Engineer: What is the target, and where is the site?

Analyst: It is an enterobacterial protein containing an FGGY carbohydrate kinase N-terminal domain. The site spans several strands and nearby helices and loops. All structures and outcomes here are model predictions, so experiments could show different binding effects.

Engineer: The target sequence is: MTQYWLGLDCGGSWLKAGLYDREGREAGVQRLPLCALSPQPGWAERDMAELWQACCTAVIRSLLTHSGVSGEQIVGIGISAQGKGLFLLDKNDKPLGNAILSSDRRAMEIVRRWQEDGIPEKLYPLTRQTLWTGHPVSLLRWLKEHEPERYAQIGCVMMTHDYLRWCLTGVKGCEESNISESNLYNMSRGEYDPCLTDWLGIAEINHALPPVVGSAEHLRGNHRSDSRTDWSESGYPRCRRPV

The starting minibinder, our first reference, is: MSRSSTIILLSPDGDPIFLVFDDEFGDDAILRAYDADGRRIDIDDDDDDDGGFTIAEALRLHRAIFRKLRS

How do they meet?

Analyst: The binder's first strand pairs with target V75, I77 and I79, while its helix lies against target W5 and Y20.

Engineer: Is the predicted effect of binder substitutions R3T, I8Q and Y34P on affinity positive, negative or null?

Analyst: Negative. In the reference, R3 forms a salt bridge with target D9, I8 pairs with target I77, and Y34 touches target V213 and G214. The variant has no reliable pose. Losing a charge or putting proline in a strand could each hurt.

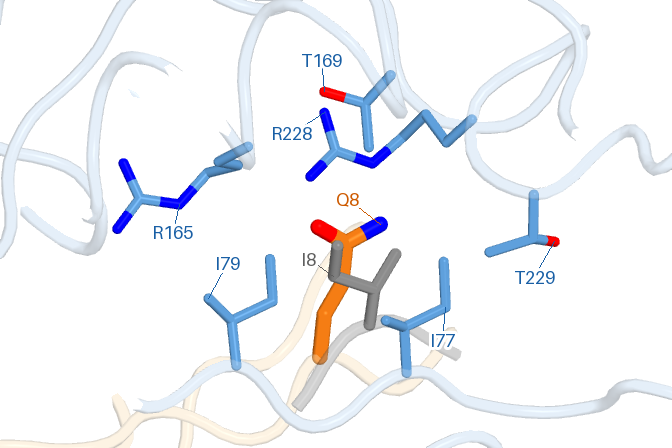
I8Q near target I77 and T169, with the old side chain gray, the new one orange and target residues blue. Throughout, dashed lines are the polar contacts of just the one model drawn; the text follows the consensus of the predictions, so the two can differ.

Engineer: Are F53Y and R70Q likely to strengthen binding?

Analyst: No, the prediction is neutral. Tyrosine keeps this loop position's contacts with target W5, R22 and V75. Q70 trades a hydrogen bond to target S80 for contact with target D9. The reference stays.

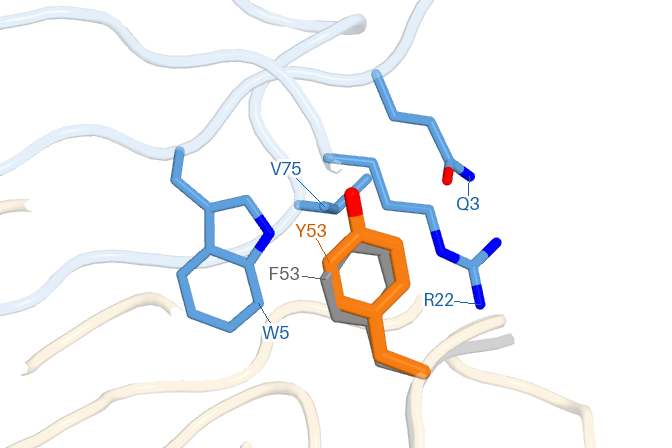
F53Y beside target W5, R22 and V75.

Engineer: Does the Y34N, L61F variant retain, exceed or fall short of the reference's binding?

Analyst: It falls short in the prediction. Asparagine removes the ring beside target V213, and phenylalanine adds bulk where the helix meets target W5 and R22. With the pose uncertain, either could be responsible.

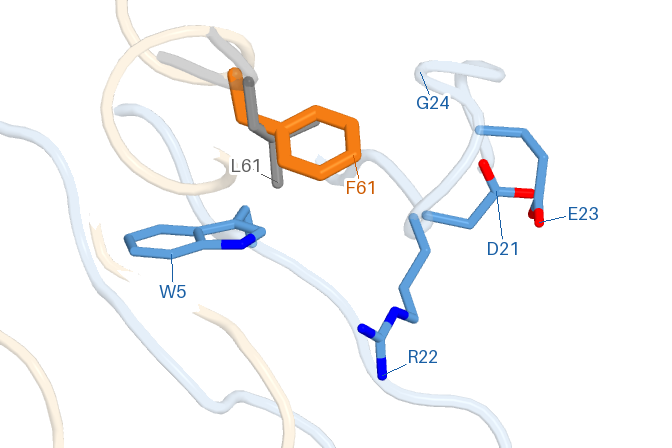
L61F beside target W5 and R22.

Engineer: What effect do Y34T, R39W and L69V have on predicted affinity?

Analyst: A negative one. R39 has no lasting contact, but L69 reaches from the helix to target G7, D9, K16 and A17. Valine may be too short, and Y34's ring is gone again. No dependable pose emerges to test either idea.

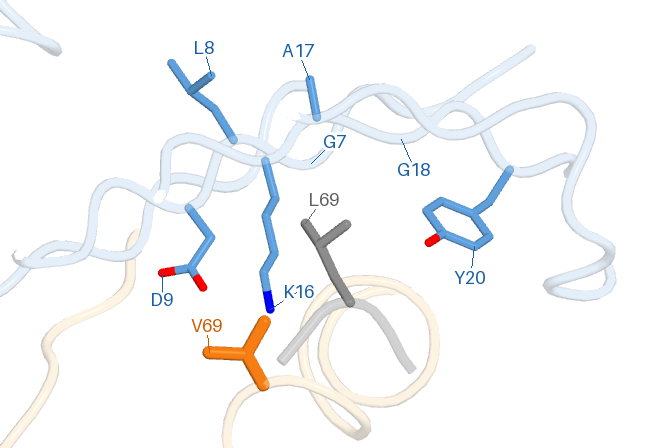
L69V, overlaid on the reference pose, near target D9, K16 and A17.

Engineer: Should L10I and F53H strengthen binding?

Analyst: No, the modelled result is about level, though doubtful because the pose is unresolved. L10 normally touches target V75 and W231, and F53 covers target W5. Whether their replacements do so is unclear. The reference stays.

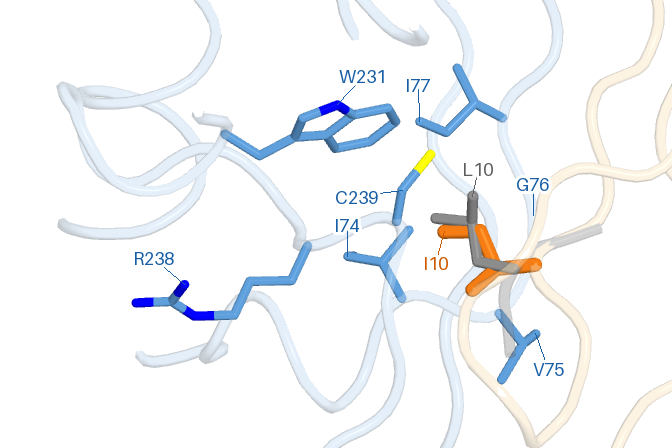
L10I near target V75 and W231.

Engineer: How does the V20D, H62N variant compare with the reference?

Analyst: It exceeds its predicted binding and becomes the reference. In the helix, H62 touches target G78, whereas N62 hydrogen-bonds to target W5 and rests against it. That may explain the gain, since D20 keeps valine's contact with target E175 but brings like charges together. Neither substitution is tested alone.

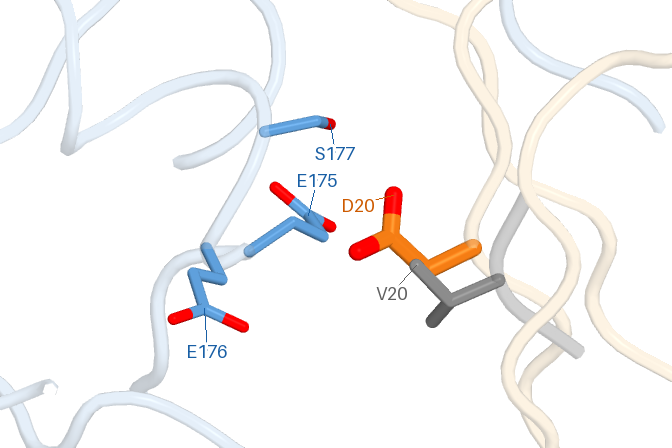
V20D beside target E175.

Engineer: Are S4Y and R40P positive, negative or null for affinity?

Analyst: Positive, as computed, and both carry forward. Like serine, Y4 pairs with the backbone of target A81 and touches target H161 and N178. It also reaches target G83 and S177 and hydrogen-bonds to target E181. R40 only grazes target G214, while P40 settles against target G214, S215 and L219. Both plausibly improve the fit.

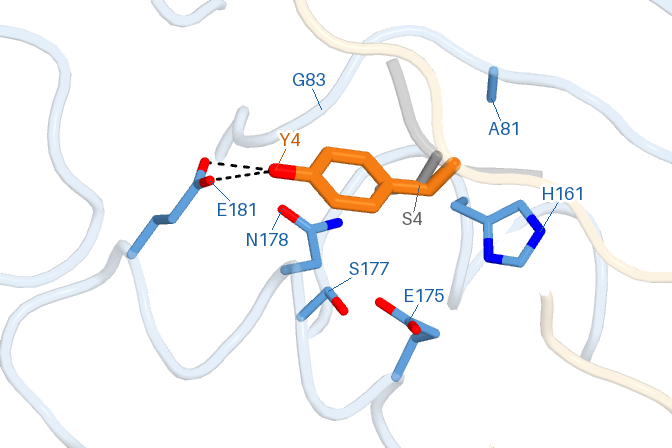
S4Y among target H161, N178 and E181.

Engineer: Are R32Y, A56D and K68R likely to tighten binding?

Analyst: No, they are predicted to weaken it greatly. Y32 replaces a salt bridge to target E176 with a hydrogen bond, and binder Y34 loses its bond to target R165. R68 keeps lysine's bond to the backbone of target G24. D56 makes no steady contact, though it might disturb the binder's helix. The cause is not isolated.

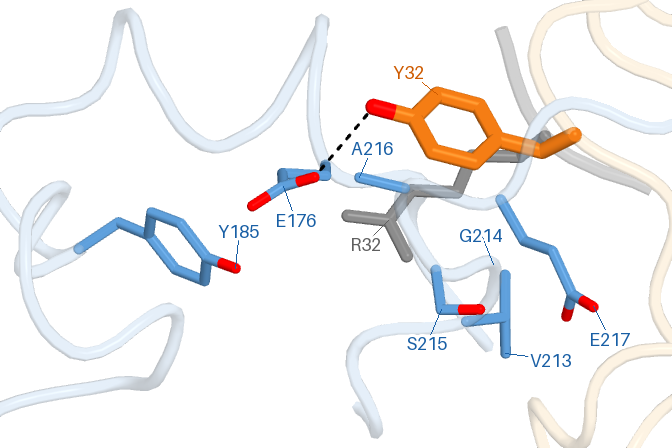
R32Y near target E176 and G214.

Engineer: Does the L10F, K68R variant match the reference?

Analyst: It falls short, by prediction. F10 keeps leucine's contacts and adds target G76 and P237, but binder I8 loses its packing against target I77. R68 leaves target G24 for a salt bridge with target E26. More contacts need not mean a better fit.

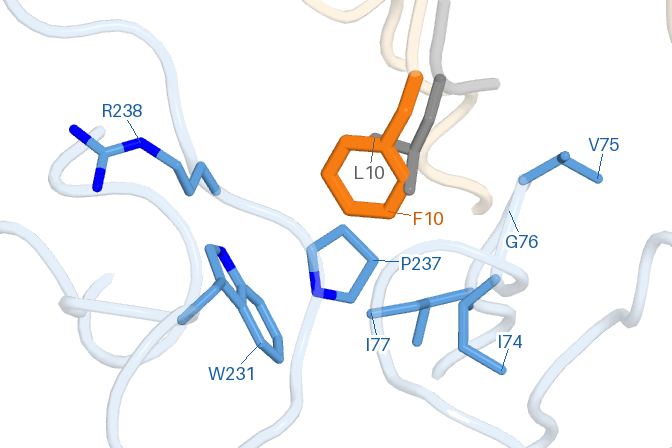
L10F near target I74, V75 and I77.

Engineer: Which way do R3A and L10Q move affinity?

Analyst: The computed effect is negative. Alanine gives up the salt bridge to target D9. Q10 keeps the backbone bond to target V75 but loses leucine's packing on target I74, V75 and I77, a greasy patch that probably suits an amide poorly.

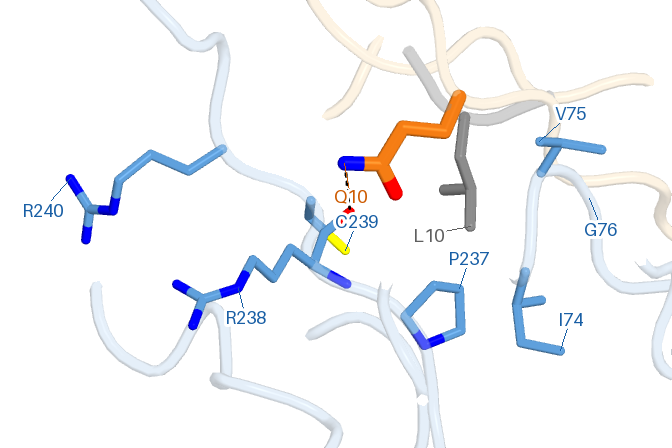
L10Q near target I74 and V75.

Engineer: Are F53M and K68R likely to strengthen binding?

Analyst: No, they are predicted to be neutral. M53 keeps target W5 and R22 but loses target V75. R68 retains the bond to target G24 and adds contact with target Y20. Both seem tolerated, and the reference stays.

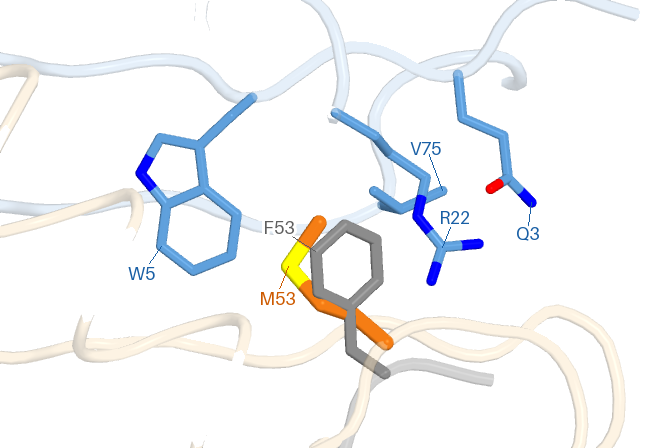
F53M near target W5, R22 and V75.

Engineer: Does the D23E, L31V, R32Y variant retain, exceed or fall short of the reference's binding?

Analyst: It exceeds it in the model and takes over as the reference. The longer E23 hydrogen-bonds to target S80, which D23 does not, and binder R3 bonds there too. V31 loses only glancing contacts. Y32 again trades its salt bridge for a hydrogen bond to target E176, now also lying against target E175. R32Y's earlier showing may therefore reflect its companions or context.

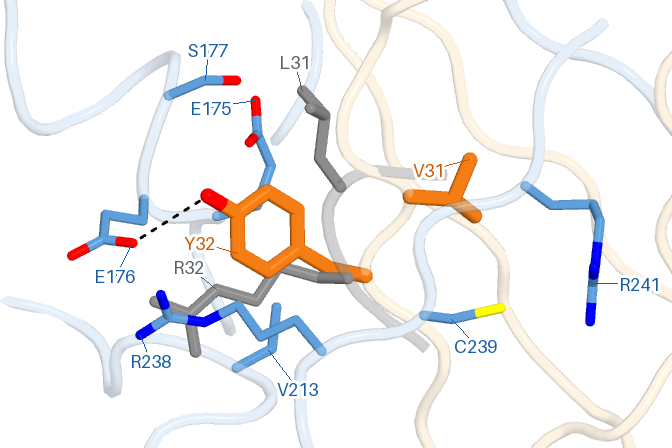
R32Y and L31V near target E175, E176 and S177.

Engineer: What is the predicted effect of R3Y, Y34K and R39F?

Analyst: Strongly negative. Y3 still touches target A81 and Q82 but loses arginine's salt bridge to target D9 and bonds to target C10 and S80. K34 loses tyrosine's bond to target R165 and brings a like charge toward it. Position 39 stays marginal, so the other losses look more important.

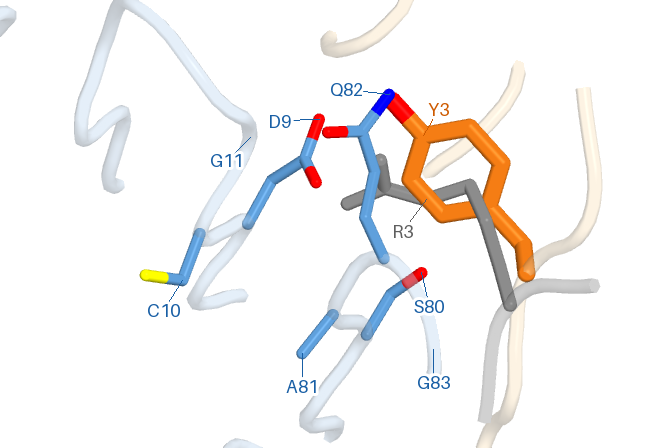
R3Y near target D9, S80 and Q82.

Engineer: Should Y34I, D44L and R63S strengthen binding?

Analyst: No, a large weakening is predicted, with no trustworthy pose. Isoleucine cannot supply Y34's hydrogen bond to target R165. D44 and R63 have no stable target contacts, though they could matter to the binder's fold.

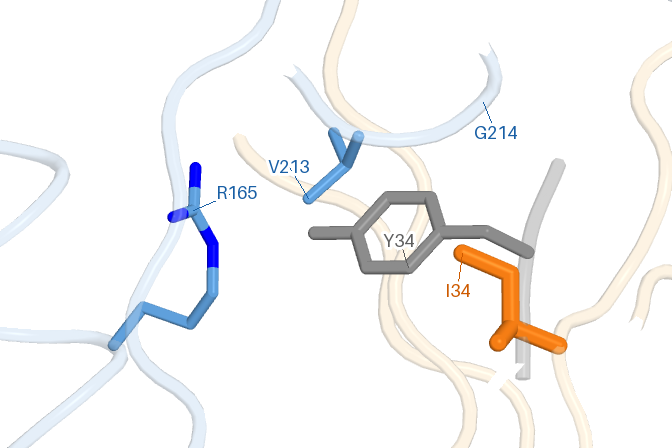
Y34I, overlaid on the reference pose, near target R165 and V213.

Engineer: Where does the Y34L, L61P variant stand against the reference?

Analyst: Far short in predicted binding, and its placement is uncertain. Leucine also lacks the hydroxyl for target R165, while proline probably distorts the helix facing target W5 and R22.

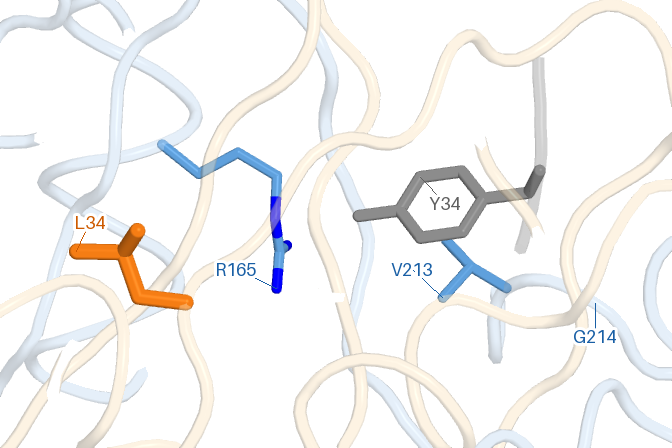
Y34L, overlaid on the reference pose, near target R165 and V213.

Engineer: Are A36L, I43E and F53M positive, negative or null for affinity?

Analyst: Positive in the prediction, and all are kept. L36 brushes target V171 as alanine does, position 43 remains without steady contact, and M53 again loses target V75. Elsewhere, binder T6 gains packing on target I79 and binder F18 on target R165. The substitutions' own contacts do not explain the gain.

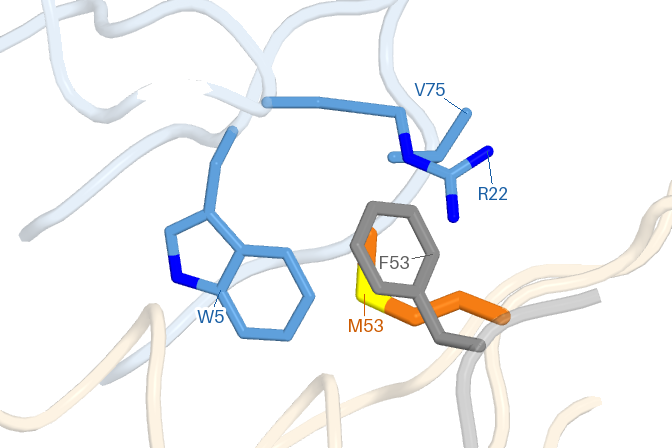
F53M beside target W5, R22 and V75.

Engineer: Which design is best overall?

Analyst: This one, combining S4Y, V20D, D23E, L31V, R32Y, A36L, R40P, I43E, F53M and H62N. It has a confidently modelled interface and far better predicted binding than the start.

Its sequence is: MSRYSTIILLSPDGDPIFLDFDEEFGDDAIVYAYDLDGRPIDEDDDDDDDGGMTIAEALRLNRAIFRKLRS

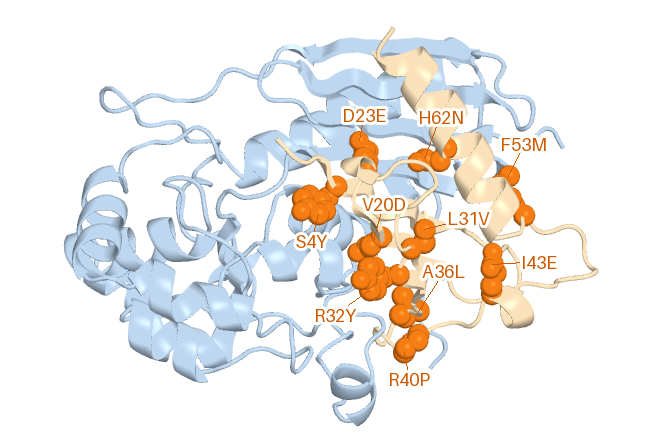
The final complex, target pale blue and binder pale orange, with side chains that differ from the start as orange spheres.

Engineer: What does this target want from a binder?

Analyst: The predictions favor a strand paired along target V75 to A81, with arginine at binder position 3 for target D9, tyrosine at 4 for target E181, and leucine at 10 for the greasy patch. Around target W5, they favor nonpolar helix residues such as binder L61 and I65, alongside hydrogen-bonding N62, while binder F66 and L69 cover the neighboring strands. Binder position 53 accepts phenylalanine, tyrosine or methionine. Binder E23 toward target S80 and P40 against target G214 also accompany gains.

They favor keeping binder Y34 against target R165 and V213, since every variant replacing it fares worse, though always with other substitutions. With the same caveat, they disfavor removing binder R3, making position 10 glutamine or phenylalanine, and putting proline into the contacting helix or strands.